The site on this cupin domain protein from Clostridium posed a mixed chemical problem. Its strands carried leucine, isoleucine and methionine side chains alongside lysines, while the adjoining loops presented histidines and other polar groups. A binder had to cover greasy surface and accommodate charges and hydrogen-bonding groups close by. All structures and outcomes described here were predicted by modelling, and none was checked by experiment.

Target sequence: MEREKINLFEKTDSVKNLVVKNDSFMSIYLNCKVGEGLPNHTHKKMAQLLVFEGKLKVEFEDGGKYELLPGELLSFDSRVMHNVVALEPTKALVTVGL

Starting nanobody sequence: QVQLQESGGGLVQAGDSLRLSCAASGRTSSINIMGWFRQAPGKEREFVAASSYGTLYADSVKGRFTISRNNAKNTVYLQMNSLKPEDTAVYYCVADKTDNWELAPYQIWYDYWGQGTQVTVSS

Backbone model:
Amino acid sequence: MEREKINLFEKTDSVKNLVVKNDSFMSIYLNCKVGEGLPNHTHKKMAQLLVFEGKLKVEFEDGGKYELLPGELLSFDSRVMHNVVALEPTKALVTVGL
Amino acid sequence: QVQLQESGGGLVQAGDSLRLSCAASGRTSSINIMGWFRQAPGKEREFVAASSYGTLYADSVKGRFTISRNNAKNTVYLQMNSLKPEDTAVYYCVADKTDNWELAPYQIWYDYWGQGTQVTVSS
């Protein structure tokens, strides 16, 4: 089993950066300017979203709304349609089950 | 800003063929991936196919559907042969402008989505 150390903050080329993918989960580093993020989507497994810098808004189709600040993590069922929008320049990590 | 417009949907009988088209407009110079998802009533969006440097197909359509592109026109096509009632769905064109040419069957991978075109396959 290989080990890999990754510096997320060195990934500056894209809004979405695939940093880990294995049989169990996938992690995508988000490096967003204001207004960038993820459009409405679903995924079949549980997910979590952790903010390192900035502020993210997460909106769910069922009416749930969350703002995440640095150090905050949201764990959720990603089968509910949702989107993610940066309210400030934001660095975050989304991990989804596979 | 990129906008995607699907066309070619309709009502067909099982065994028929249908070709979907999707044209991208707007700031299209860096669209690297184009593809298709579909959504049947009461179900989640399902990956169908995507194209960039290579192609990727869902197992359920492999051998029956063919994705192709005309990069000069920023257009992707989905040739759907041997259609089944189970293929009935709204078909969404998708695209991504990232540097990442890697194809993935996940909704989170695609930033741009069309409004969808209905395909109905009757028995």
């Amino acid at each position: 089993m290989e080990r890999e150390k990754i510096n997320l903050f060195e990934k500056t080329d894209s809004v979405k950066n695939l940093v880990v993918k294995n049989d169990s989960f996938m992690s995508i580093y988000l490096n967003c300017k204001v207004g960038e993020g993820l459009p409405n989507h679903t995924h079949k497994k549980m997910a979590q979203l952790l903010v390192f810098e900035g502020k993210l808004k997460v909106e769910f189709e069922d009416g749930g709304k969350y703002e995440l600040l640095p150090g905050e993590l949201l764990s959720f069922d990603s089968r509910v349609m949702h989107n993610v929008v940066a309210l400030e320049p934001t660095k975050a990590l989304v991990t989804v089950g596979l | 800003q990129v906008q995607l417009q699907e066309s070619g949907g309709g009502l067909v009988q099982a065994g028929d063929s249908l070709r979907l088209s999707c044209a991208a407009s707007g700031r299209t110079s860096s669209i690297n991936i184009m593809g298709w998802f579909r959504q049947a009533p009461g179900k989640e969006r399902e990956f169908v196919a995507a194209s960039s440097y290579g192609t990727l197909y869902a197992d359920s359509v492999k051998g029956r559907f063919t994705i192709s592109r005309n990069n000069a026109k920023n257009t992707v096509y989905l040739q759907m042969n041997s259609l089944k009632p189970e293929d009935t769905a709204v078909y969404y064109c998708v695209a991504d402008k990232t540097d990442n040419w890697e194809l993935a069957p996940y909704q989170i991978w695609y930033d741009y989505w069309g409004q969808g075109t209905q395909v109905t396959v009757s028995s």

Residues are numbered sequentially along each chain, without an antibody numbering scheme. The starting nanobody engaged the target mainly through CDR3, with framework Arg45 adding a hydrogen bond to the backbone of target Asn40. Each candidate was built from the working design, the best up to that point, and compared with it.

T98I+Y110F, in CDR3, was disfavored by the calculation. Binder Thr98 had only grazed target Ser14 and Lys16, and Tyr110 had grazed Lys16 and Pro39. With both hydroxyl groups removed, the nanobody could not be placed reliably. Such light contacts did not explain the result, and neither substitution was tested alone.

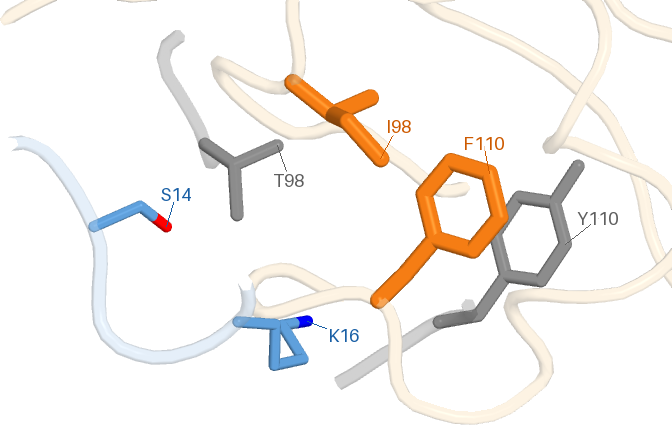
T98I+Y110F near target Ser14 and Lys16, with old side chains in gray, new ones in orange and target residues in blue. Dashes in these pictures mark polar contacts in a single prediction; the description keeps to bonds found in a majority of the models.

The calculation disfavored E102V. Glu102, in CDR3, had made only glancing contact with target Leu18. Valine might seem a natural partner for leucine, but the binding mode became uncertain, for reasons that contact did not reveal.

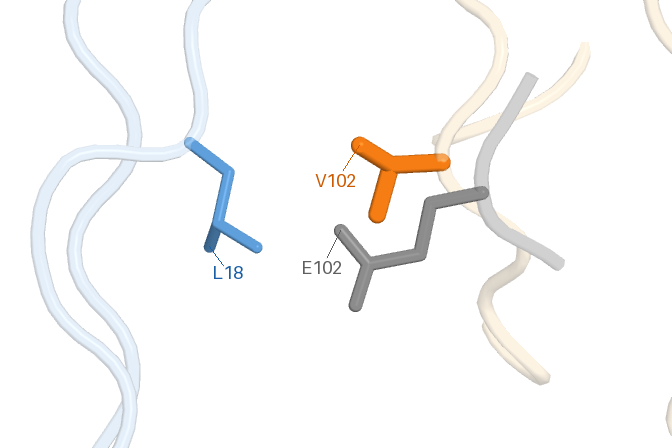
E102V beside target Leu18.

Q107R+D111N was also disfavored, and gave no dependable complex. In CDR3, Gln107 had rested against target His41 and Thr42, hydrogen bonding to the latter's side chain and backbone, while Asp111 had formed a salt bridge with target Lys16. The pair altered both polar interactions and added net positive charge near a lysine-bearing site, so either substitution could have been responsible.

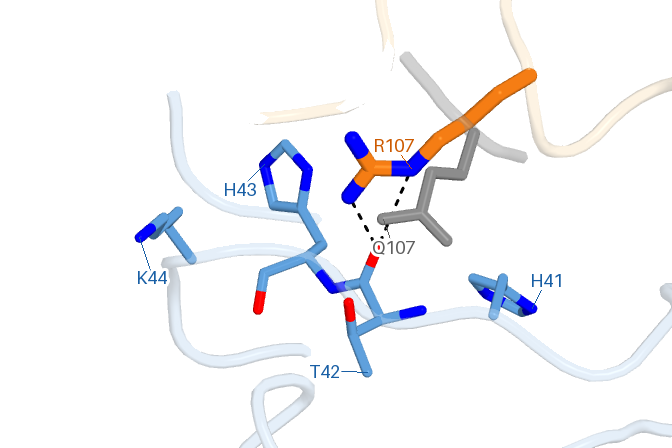
Q107R with target His41, Thr42, His43 and Lys44.

Y106D fared worse than the working design in the calculation. The ring of CDR3 Tyr106 had lain against target Met26, His43 and Leu98. A short, charged aspartate would cover little of that largely nonpolar surface, which may be why the model found no settled arrangement.

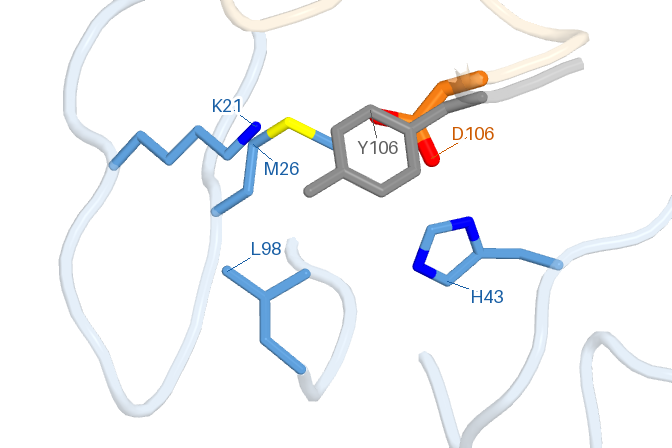
Y106D among target Lys21, Met26, His43 and Leu98.

Y106R was likewise disfavored, again leaving the placement unresolved. Arginine offered greater length and the opposite charge, yet it did not stand in for the ring against target Met26, His43 and Leu98. Together, these results suggested that the patch preferred an uncharged, aromatic partner.

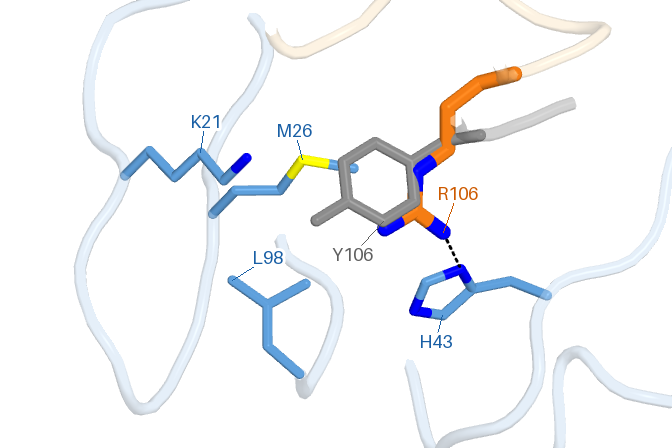
Y106R among target Lys21, Met26, His43 and Leu98.

The calculation favored W101L, which entered the working design. Neither tryptophan nor leucine at this CDR3 position made lasting contact with the target. The smaller side chain may have helped the loop adopt its bound shape, but the contacts offered no direct explanation.

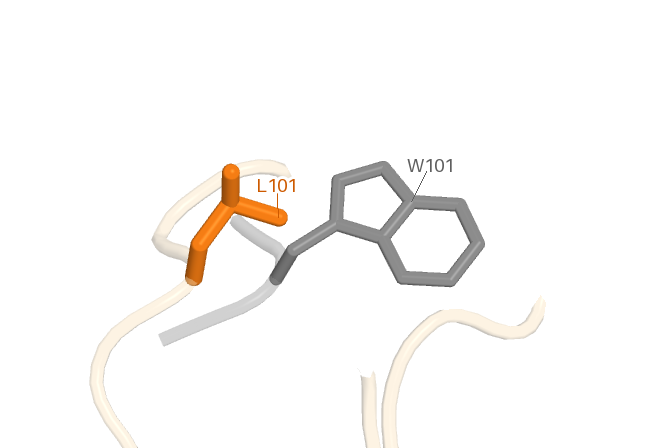
W101L, with no target residue close enough to be drawn.

N32K+K97A was strongly favored, and both substitutions were carried forward. Position 32 in CDR1 and position 97 in CDR3 had no persistent contact with the target before or after. Elsewhere, binder Leu103 settled onto target Leu18 and Trp109 onto Lys16, while Gln107 stopped leaning on His41. This pointed to an indirect adjustment of CDR3, although the benefit could not be assigned to either substitution.

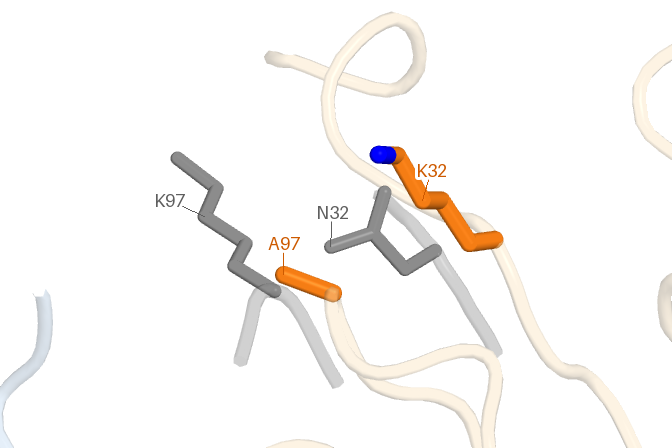
N32K+K97A, with no target residue close enough to be drawn.

Q107T+W109N was heavily disfavored by the calculation. Besides the hydrogen bonds from binder Gln107 to target Thr42, it put at risk the broad contact of CDR3 Trp109 with target Lys16, Leu18, Met26 and Ile28. Threonine has less reach than glutamine, and asparagine lacks the indole's large nonpolar face. No trustworthy pose emerged, and the share of each substitution remained unknown.

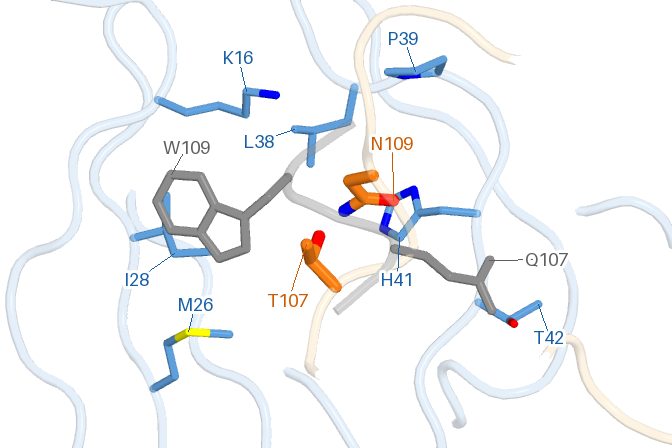
Q107T+W109N laid onto the working design's pose, with target Lys16, Met26, Ile28, Leu38, Pro39, His41 and Thr42.

The calculation came out strongly against D96E. Asp96, at the base of CDR3, had formed a salt bridge with target Lys16, and glutamate kept it. However, the contacts of binder Leu103 with Leu18 and Trp109 with Lys16 disappeared, and Gln107 returned to His41. The extra methylene apparently shifted the loop, reversing the recent packing changes despite conserving the charge.

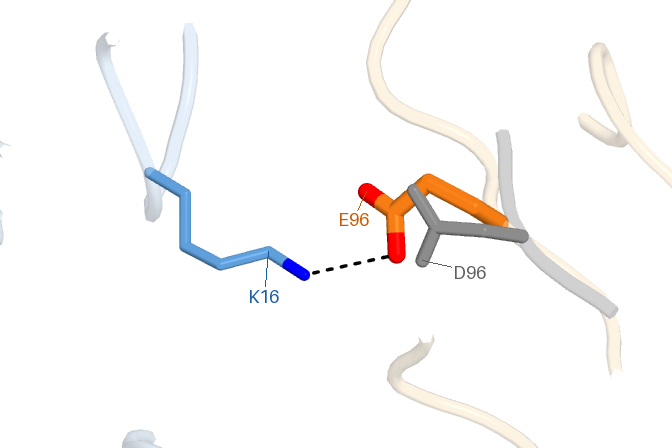
D96E beside target Lys16.

Q107Y was disfavored by a wide margin, with no reliable docking. Tyrosine replaced the flexible amide that had hydrogen bonded to target Thr42, and a bulky ring probably could not reproduce that geometry. This single substitution showed that binder position 107 was sensitive on its own.

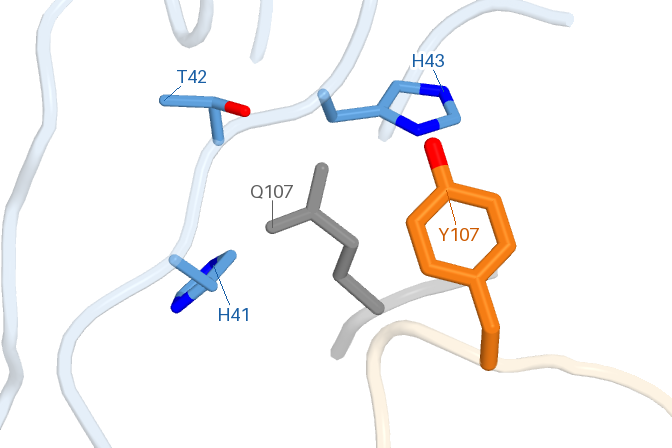
Q107Y with target His41, Thr42 and His43.

For I108N, the calculation was sharply unfavorable. CDR3 Ile108 had nestled among target Ile28, Leu38, His41 and Val94, and the variant had no well-defined binding mode. Asparagine is similar in size, so the likely cost was placing a polar amide in a mostly hydrophobic pocket.

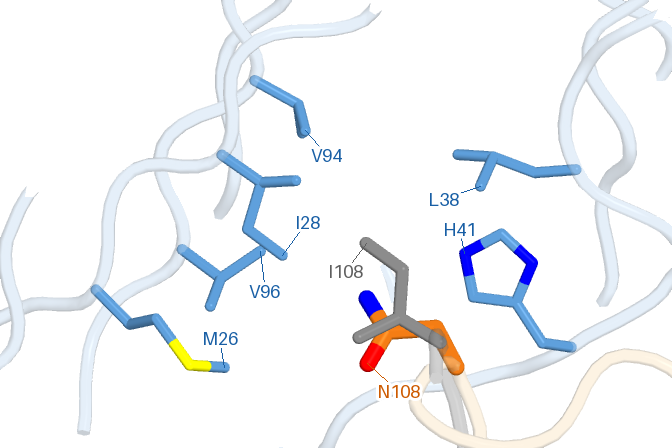
I108N laid onto the working design's pose, with target Met26, Ile28, Leu38, His41, Val94 and Val96.

W109E was disfavored. Glutamate retained the backbone hydrogen bond to target Lys16 but lost the indole's packing against Lys16, Leu18, Met26 and Ile28. Binder Glu102 moved against Leu18 and Leu103 reached Met26 and Ile28, while Arg45 lost its contact with target Met81. Neighboring residues thus seemed to compensate only partly for the missing ring.

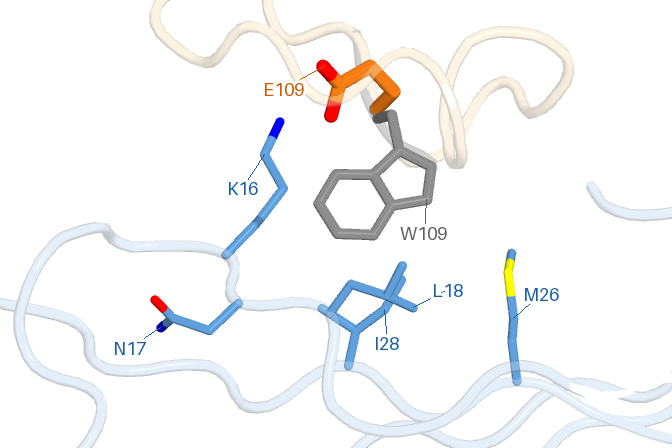
W109E with target Lys16, Asn17, Leu18, Met26 and Ile28.

The calculation strongly disfavored I108T+D111N and could not settle on a complex. Threonine kept the branching of Ile108 but brought a smaller, more polar side chain to the pocket around target Ile28 and Leu38. Asparagine removed the charge that had paired Asp111 with target Lys16. Both losses were plausible causes, and they could not be separated.

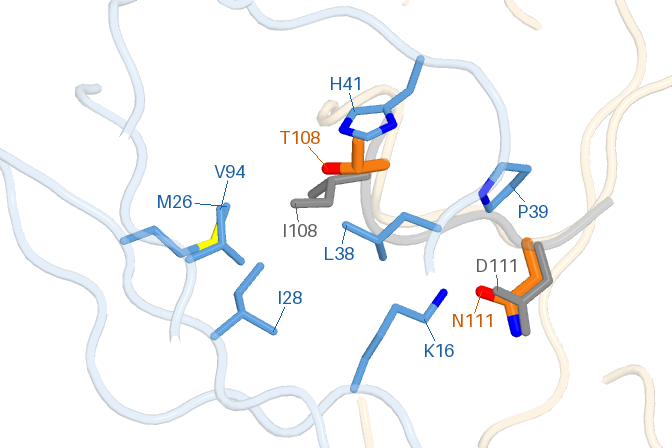
I108T+D111N laid onto the working design's pose, with target Lys16, Met26, Ile28, Leu38, Pro39, His41 and Val94.

Y53G+L56T was essentially neutral in the calculation and was not kept. Neither CDR2 position engaged the target steadily with its old or new residue, consistent with this loop contributing little to the interface.

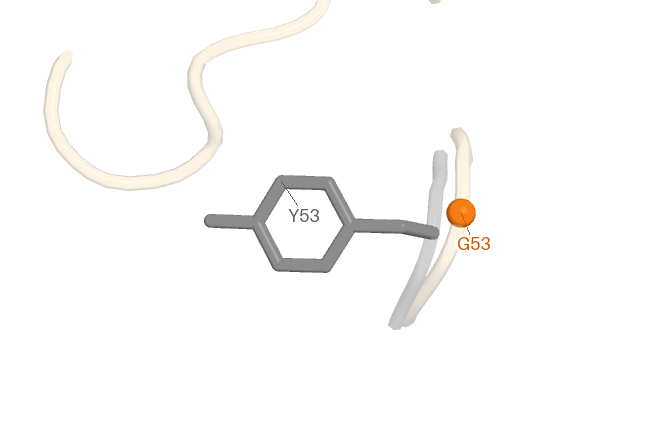
Y53G, with no target residue close enough to be drawn.

D96G was favored by the calculation and joined the working design. Glycine gave up this position's salt bridge with target Lys16, and the backbone hydrogen bond from binder Trp109 to Lys16 also disappeared. The contacts alone therefore did not explain the gain. Taken with the glutamate result, it suggested that room or flexibility at the base of CDR3 mattered more than this charge pair, perhaps because Asp111 still partnered the lysine.

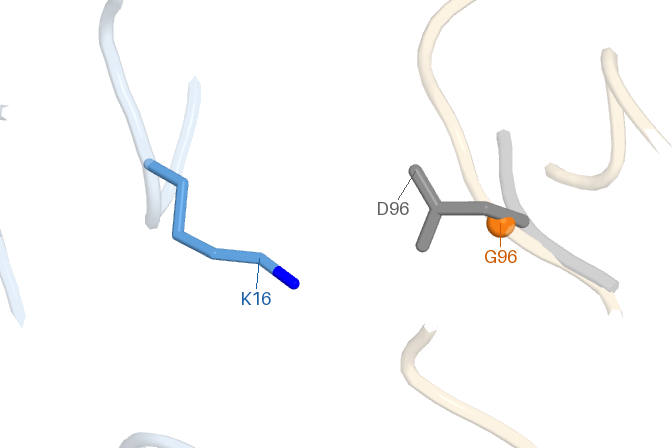
D96G beside target Lys16.

W109I+Y110S was markedly disfavored. Isoleucine formed a backbone hydrogen bond to target Lys16 but did not preserve the tryptophan's packing across Lys16, Leu18, Met26 and Ile28. Ser110 brushed Lys16 and Pro39 much as tyrosine had, and binder Trp113 gained contact with Pro39. Losing the indole was the likelier cause, although a contribution from Y110S could not be excluded.

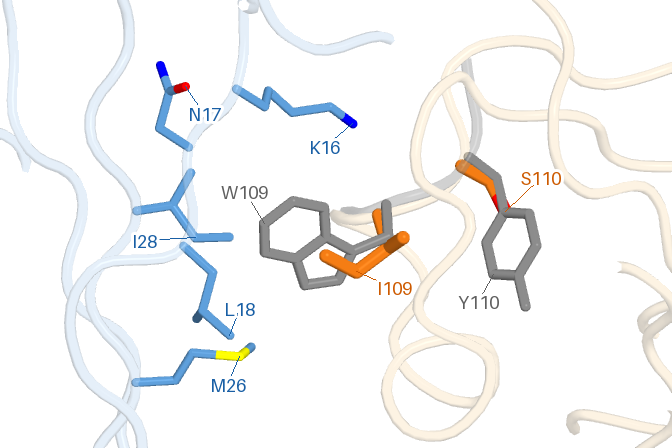
W109I+Y110S with target Lys16, Asn17, Leu18, Met26 and Ile28.

The best design overall carried N32K+D96G+K97A+W101L. The calculation favored it strongly over the starting nanobody and modelled its interface with confidence.

Final nanobody sequence: QVQLQESGGGLVQAGDSLRLSCAASGRTSSIKIMGWFRQAPGKEREFVAASSYGTLYADSVKGRFTISRNNAKNTVYLQMNSLKPEDTAVYYCVAGATDNLELAPYQIWYDYWGQGTQVTVSS

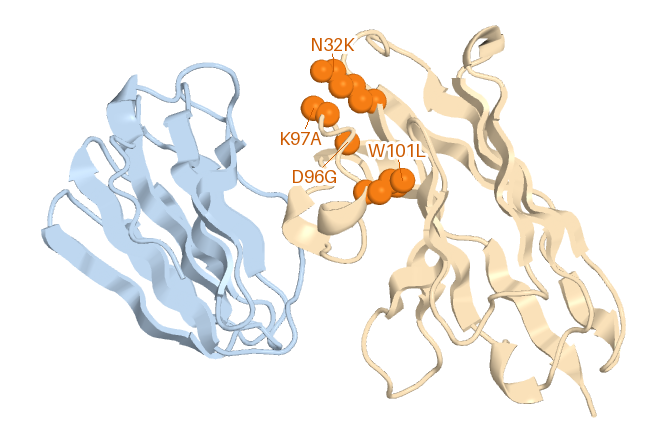
The final complex, with the target in pale blue, the binder in pale orange and side chains that differ from the start as orange spheres.

The predictions favored a binder that preserved the CDR3 stretch from 106 to 109. That meant an aromatic Tyr106 against target Lys21, Met26, His43 and Leu98, a Gln107 amide hydrogen bonding to Thr42, a hydrophobic Ile108 among Ile28, Leu38 and His41, and a broad Trp109 ring across Lys16, Leu18, Met26 and Ile28. Binder Leu103 added contact with Leu18, and Asp111 paired with Lys16, although Asp111 was never changed alone. Framework Glu44 and Arg45, both untested, contacted target Arg79, Asn40 and Met81.

The calculations argued against charge at binder positions 106 and 109, a bulky ring at 107, a polar side chain at 108 and a longer acid at 96. The predicted gains came from positions that ended up without steady target contact, including glycine at 96, probably by helping CDR3 present the side chains that already suited the site.